# Minibinder edits against an aldo/keto reductase

The target is an aldo/keto reductase from Micromonosporaceae; the sequence shown may be one domain of it.

Target sequence: MIAEGKVRYFGLSEAGPDTIRRAHAVHPVSVLQTEYSIFERAVEDEVLPVLRKLGIGFVAYSPLGRGFLTSEVKPAAEYPENDMRRHDERWQPGNYDTNAAAIRELTALAEGKGIKVTQLALAWLLAQGPDIVPIPGTRSPQRLAENLAAARVDLTPDDLDRIRQILPDGAAGARYNAAMLPAWQ

Starting binder, a minibinder of 70 residues: SDEEERLIEELERLEERFLAIVMEVLREFRRNPGGGRSKDQREEALATIELAQNEMEEVEEELLRELERQ

Co-folded model of the target and the binder:
Amino acid sequence: MIAEGKVRYFGLSEAGPDTIRRAHAVHPVSVLQTEYSIFERAVEDEVLPVLRKLGIGFVAYSPLGRGFLTSEVKPAAEYPENDMRRHDERWQPGNYDTNAAAIRELTALAEGKGIKVTQLALAWLLAQGPDIVPIPGTRSPQRLAENLAAARVDLTPDDLDRIRQILPDGAAGARYNAAMLPAWQ
Amino acid sequence: SDEEERLIEELERLEERFLAIVMEVLREFRRNPGGGRSKDQREEALATIELAQNEMEEVEEELLRELERQ
């Protein structure tokens, strides 16, 4: 026996703004799940404004920049050959140096507030609006507790301005290299 | 296969549950935008979302393994 409620929610993954509009016109969309973080800002241009106009919620995937927004990041060459970061544009020489410098500045800001850079990154996402939930995705109970504590962090307007100064447009380097780009609908 | 069908049905059920949880959390965030007890509630809400996501990912991994066996 299905004890089904009257309300069914409808979600999209990785959809662009035209796809979101078309889908929403056919059947109201409840949430979009797409990558968003201090490092990955593409959704800010058109996707987030469309979601807000239509009243659609947002689930932020990879909120820690695929691990770059941590204190343990290293250059691509220092990861095993089967690690995705070995081939990620953001970990390659040049881009890595730019991004690592930004992480040092973000870490200093976090330390001044008595928190970890991972918690700063998650708090930043929560500060972008009440329509956004981050999903950091960890199986470590210690890391889960640490990430969840970010919900208790208050970022001031000055903190948000400083983060904008450090990374106004997100990370140096493409989200995916050309061989890995998914097809958008 | 029967196992593929079971996993697909389980995944669909977990996806519905996940979306319902996310929508309830978003309603709570809008009602209580900070301070006091709302921080405990936000922390718990985010934990609930992450647990639901982990359940879906485990079933997705099982389904992928089952498809590779074919």

The structures and the binding effects described here are all computed, and experiments might show something different.

1. Introducing M23P into the binder, in the middle of helix 1, is predicted to lower its affinity for the target. The starting design therefore remains the running best. M23 lies against the target's Y9 and S30; P23 keeps Y9 but loses S30. Nearby, the binder's L19 also loses its contacts with the target's Y9 and F10, while V22 gains one with V31. A likely reason is that proline fits poorly inside a helix, and it is also smaller than methionine, so it fills less of this space.

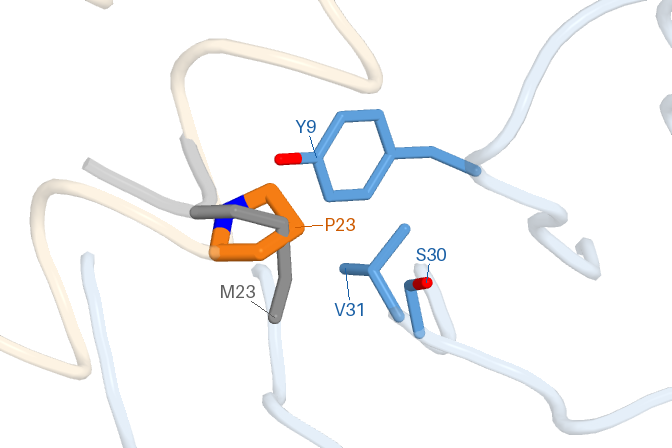
Close-up of M23P with the target's Y9, S30 and V31; the old side chain is gray, the new one orange and the target's residues blue. Throughout, dashed lines are the polar contacts of just the one model drawn; a bond that most other predictions lack is treated as absent in the text.

2. Here E43K is examined, on helix 2 of the binder. Binding to the target is predicted to be diminished by it, and the running best stays as it was. E43 rests against the target's L148 and R152 and forms a salt bridge with R152. K43 still touches L148, but its positive charge now sits close to the positive R152. Attraction has probably given way to repulsion, and the new contact between the binder's L46 and the target's P134 does not appear to make up for it.

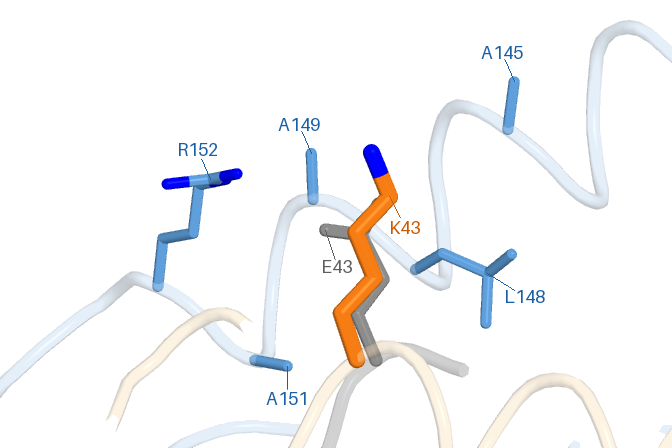
Close-up of E43K with the target's A145, L148, A149, A151 and R152.

3. For the E16Q + R37M variant, the predicted strength of binding grows, and this design becomes the running best. Position 16 is on helix 1, where E16 makes only slight contact with the target's R8. Q16 hydrogen-bonds to the backbone of R8 and Y9 and also lies against Y9. Position 37, in the loop between the helices, has no steady target contact before or after. The new contacts suggest that a neutral, polar side chain suits this spot, but the edits are not separated, so the share of each is unknown.

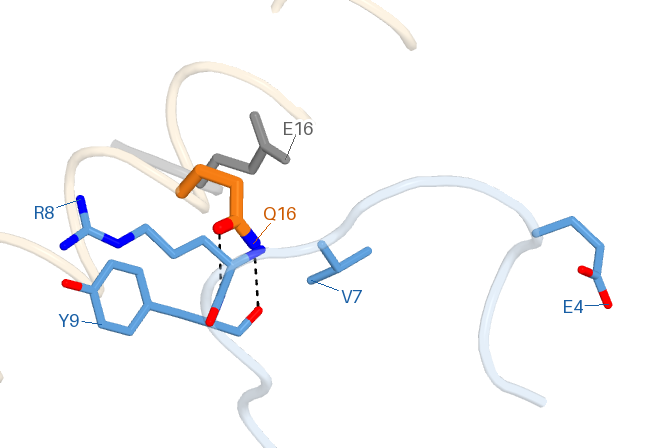
Close-up of E16Q with the target's E4, V7, R8 and Y9.

4. With L46N + E50N, both on helix 2, the association of this binder with the target seems to deteriorate badly, according to the prediction. The running best is kept. L46 sits among the target's L126, V133 and A151, and N46 only grazes that group. E50 hydrogen-bonds to the backbone of G137 and T138 and touches L144; N50 has no firm contact with any of them. The binder also shifts in its modelled pose, and F29 loses V133. Putting a polar side chain into the greasy pocket around L46 is a plausible cause, though the shares of the two edits cannot be told apart.

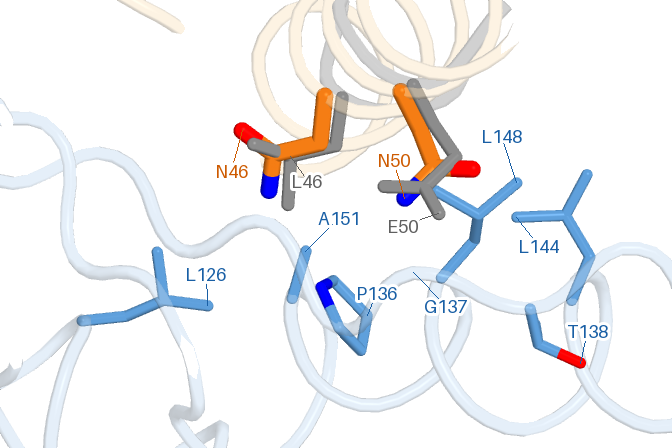
Close-up of L46N and E50N with the target's L126, P136, G137, T138, L144, L148 and A151.

5. The predicted effect of F29E + K39R on binding is strongly negative, so the running best does not change. F29, near the end of helix 1, lies on the target's P130 and V133; E29 keeps only P130. At the start of helix 2, R39 retains K39's contact with R152 and its salt bridge with D154, and adds a hydrogen bond to the backbone of R152. The pose shifts, and Q16 loses its contacts with Y9. A charged glutamate is probably a poor match for V133, but the pair leaves the blame unsettled.

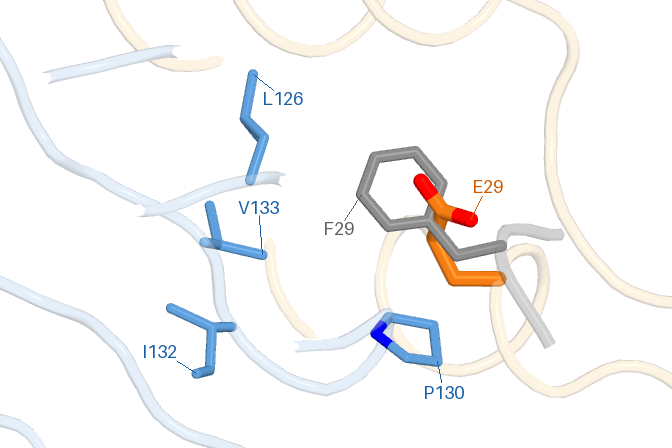
Close-up of F29E with the target's L126, P130, I132 and V133.

6. Should the binder carry L26I + F29W, both on helix 1, its affinity for the target is predicted to hold steady. The running best is retained. I26 keeps L26's contacts with the target's G57 and D131 and adds V133. W29 keeps F29's contacts with P130 and V133 and adds L126. Meanwhile, L46 loses V133. Both edits swap one nonpolar side chain for another, which may be why so little changes.

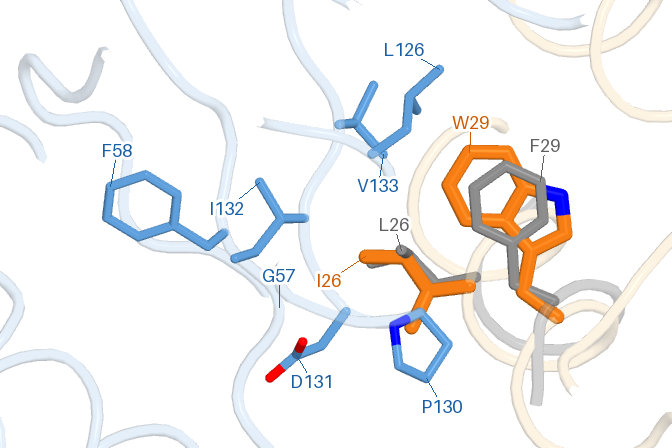
Close-up of L26I and F29W with the target's G57, F58, L126, P130, D131, I132 and V133.

7. Introducing E43Y + L46V into helix 2 is predicted to lower the binder's affinity for the target by a large margin, and the running best stands. Y43 touches the target's L148, A149, A151 and R152, yet the salt bridge between E43 and R152 is gone. V46 gives up L126, V133 and A151 and meets only L148. On helix 1, contacts made by Q16, F29 and R30 are lost too. Loss of charge pairing at 43 and of side-chain bulk at 46 may both contribute; the variant does not separate them.

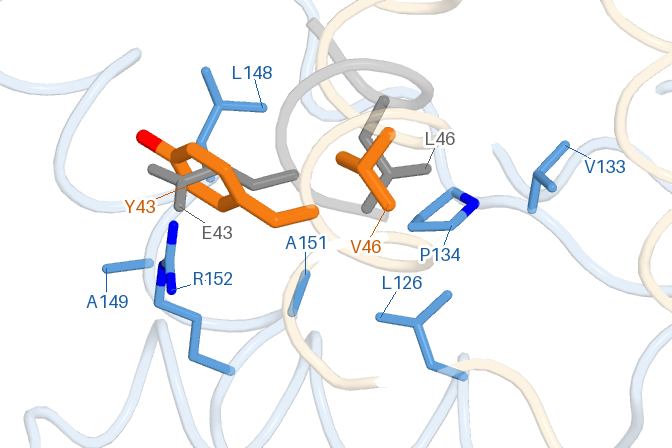
Close-up of E43Y and L46V with the target's L126, V133, P134, L148, A149, A151 and R152.

8. Here E61L is examined, toward the far end of helix 2. Binding to the target is predicted to be essentially unaffected by it, and the running best remains in place. E61 forms a salt bridge with the target's R139, while L61 has no steady target contact. This salt bridge apparently adds little to the predicted binding, perhaps because E57 also pairs with R139.

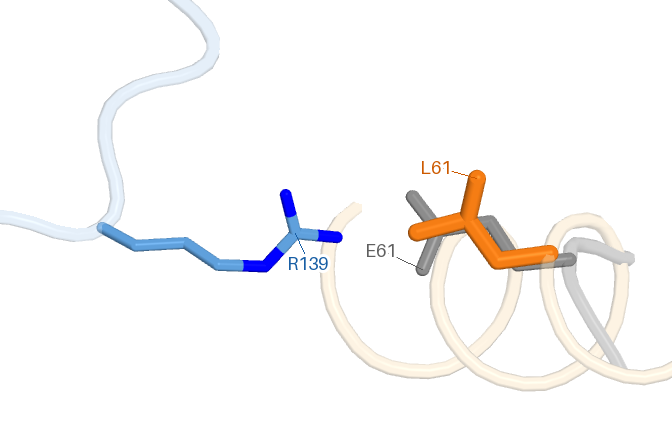
Close-up of E61L with the target's R139.

9. For the R42E variant, the predicted strength of binding shrinks greatly, and the running best is not replaced. R42, on helix 2, makes only light contact with the target's L126 and A151. With E42 the model does not settle on a reliable arrangement, so the contacts cannot explain the loss. The reversal from positive to negative charge is a possible cause, since the target's acidic D154 lies nearby, paired with the binder's K39.

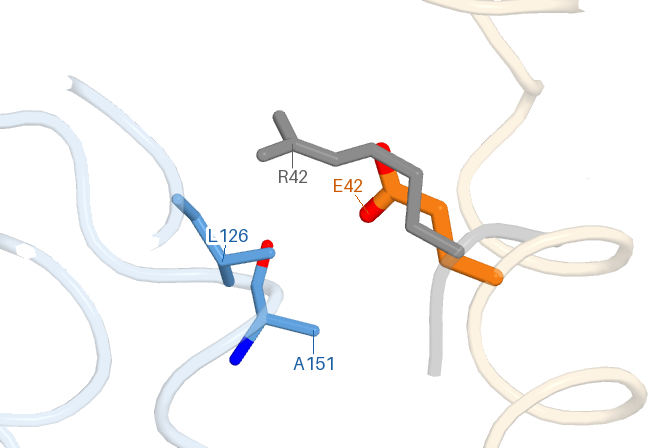
Close-up of R42E, laid onto the earlier design's pose, with the target's L126 and A151.

10. With E57R, on helix 2, the association of this binder with the target seems to hold, as far as the prediction can tell. The running best goes forward unchanged. E57 forms a salt bridge with the target's R139; R57 barely meets that residue, and the two carry like charges. Even so, the prediction hardly moves, which suggests that this pairing, too, contributes little by itself.

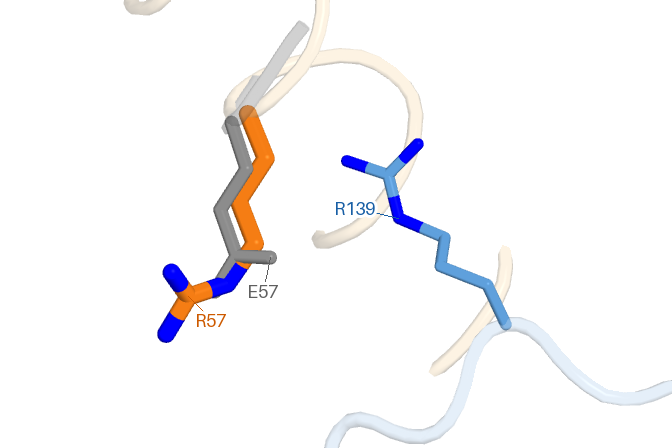
Close-up of E57R with the target's R139.

11. The predicted effect of E43D + E50D on binding is strongly negative, and the running best holds its place. Both edits keep the negative charge but shorten the side chain. D43 still pairs with the target's R152 but loses L148. D50 keeps a hydrogen bond to the backbone of G137 but loses the one to T138, along with L144. L46 also loses L126 and V133. Reduced reach is the likely problem, though the contribution of each edit stays open.

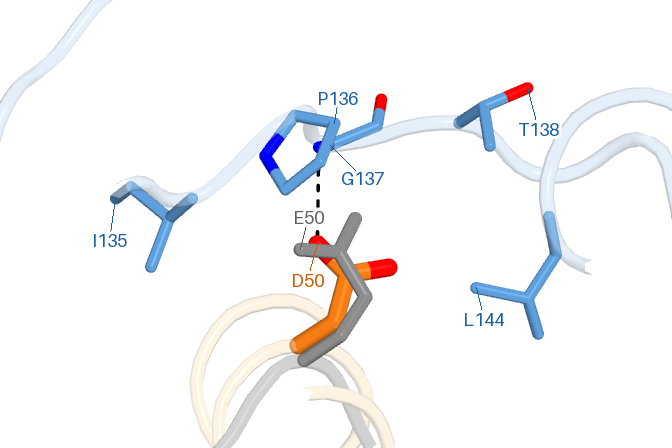
Close-up of E50D with the target's I135, P136, G137, T138 and L144.

12. Should the binder carry E50W, its affinity for the target is expected to rise, and this variant becomes the running best. E50 hydrogen-bonds to the backbone of G137 and T138 and touches L144. W50 exchanges those bonds for one to the backbone of P134 and spreads over P134, I135, P136, L144, N147 and L148. N54 now bonds to the backbone of T138. A large aromatic side chain probably suits this mostly nonpolar surface better than a charged one.

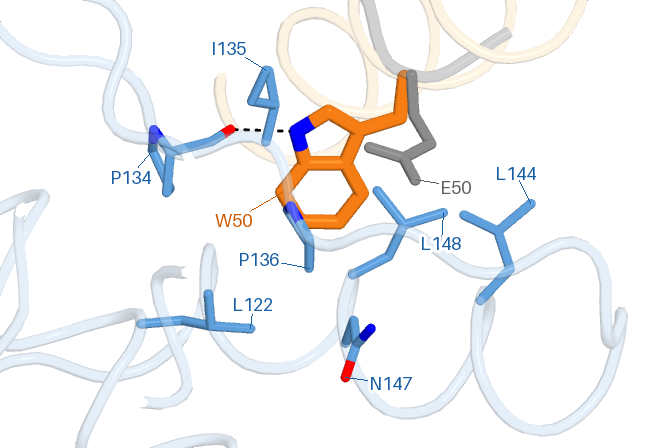
Close-up of E50W with the target's L122, P134, I135, P136, L144, N147 and L148.

13. Introducing R13E + F29R into helix 1 is predicted to keep the binder's affinity for the target about the same, so the running best is unchanged. Position 13 has no steady target contact with either residue. F29 now lies on the target's P130 alone; R29 keeps that contact and hydrogen-bonds to the backbone of L126, G129 and I132. N54 loses its bond to T138. The new polar contacts may offset the lost aromatic ring.

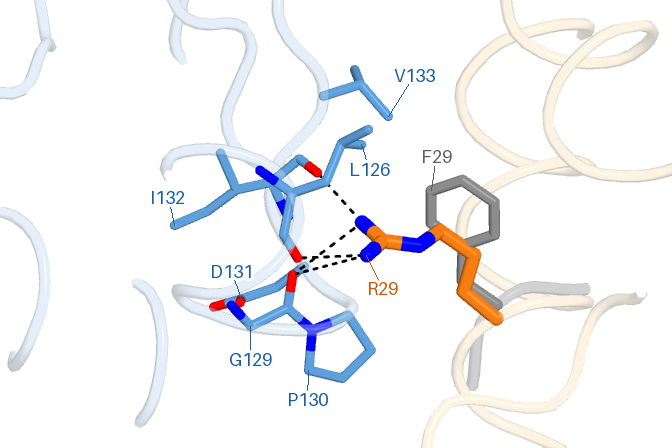
Close-up of F29R, from the variant that also carries R13E, with the target's L126, G129, P130, D131, I132 and V133.

14. Here W50T is examined, at the helix 2 position that held glutamate in the starting design. Binding to the target is predicted to be diminished by it, and the running best keeps W50. T50 only skims the target's P136, L144 and L148, and the hydrogen bond to the backbone of P134 disappears. L46 loses L126, and N54 loses T138. Threonine is probably too small to cover the surface that tryptophan fills.

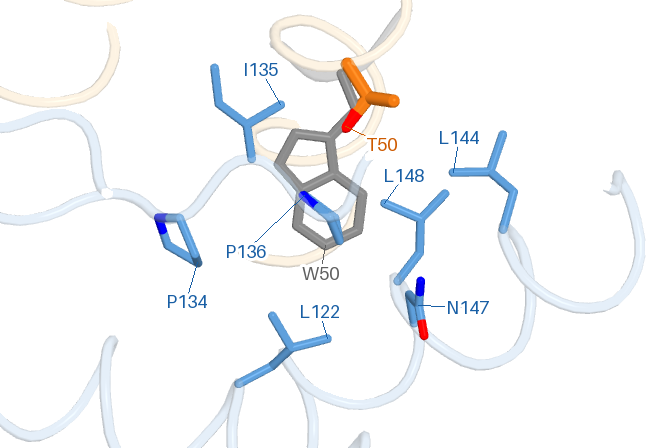
Close-up of W50T with the target's L122, P134, I135, P136, L144, N147 and L148.

15. For the F29R variant, now without R13E, the predicted strength of binding persists, and the running best is not displaced. R29 still touches the target's P130 and hydrogen-bonds to the backbone of L126, G129, P130 and I132. As F29 does about as well through P130 alone, this edge of the interface seems to accept either an aromatic or a positively charged side chain.

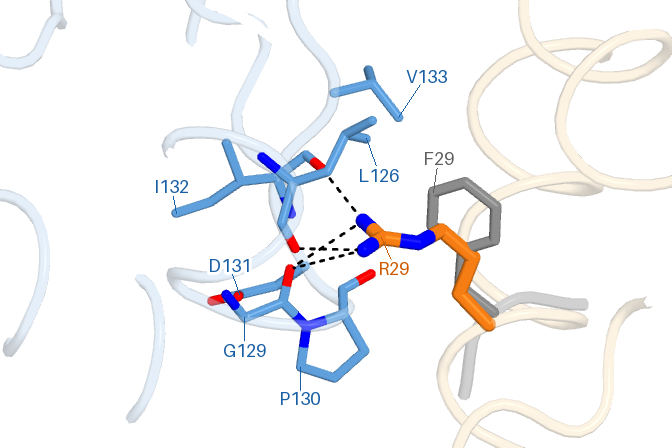
Close-up of F29R alone with the target's L126, G129, P130, D131, I132 and V133.

The overall best is the variant from paragraph 12, which carries E16Q + R37M + E50W and is predicted to bind far better than the starting design.

Final sequence: SDEEERLIEELERLEQRFLAIVMEVLREFRRNPGGGMSKDQREEALATIWLAQNEMEEVEEELLRELERQ

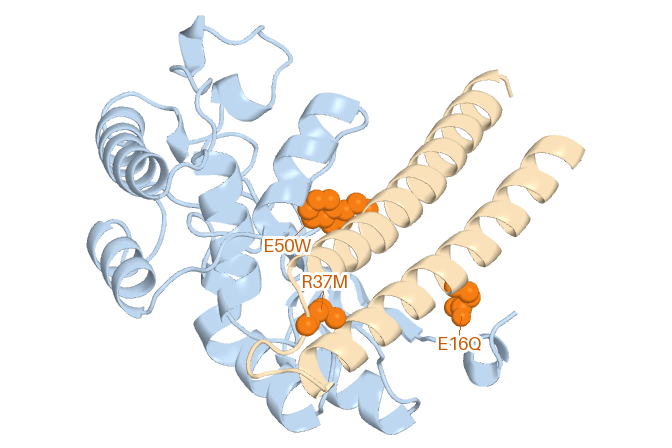
The whole final complex, with the target pale blue, the binder pale orange and the side chains that differ from the start shown as orange spheres.

What this target wants from a binder, as far as the predictions go, is mostly decided along helix 2. Position 50 favors a large aromatic: tryptophan beats both glutamate and threonine there. Position 43 favors glutamate, which reaches L148 and pairs with R152. Lysine does worse alone, and tyrosine and aspartate do much worse in pairs. Position 46 appears to need leucine's bulk and greasiness, although asparagine and valine were tried only alongside other edits. Position 42 should not be made negative.

On helix 1, position 23 favors methionine over proline, and glutamine at 16 looks useful, though it arrived together with R37M. Position 29 is tolerant: phenylalanine and arginine score alike, tryptophan does no harm alongside L26I, and glutamate is suspect but was tested only with K39R. The salt bridges from 57 and 61 to R139 can each be lost singly at little predicted cost; losing both at once is untested.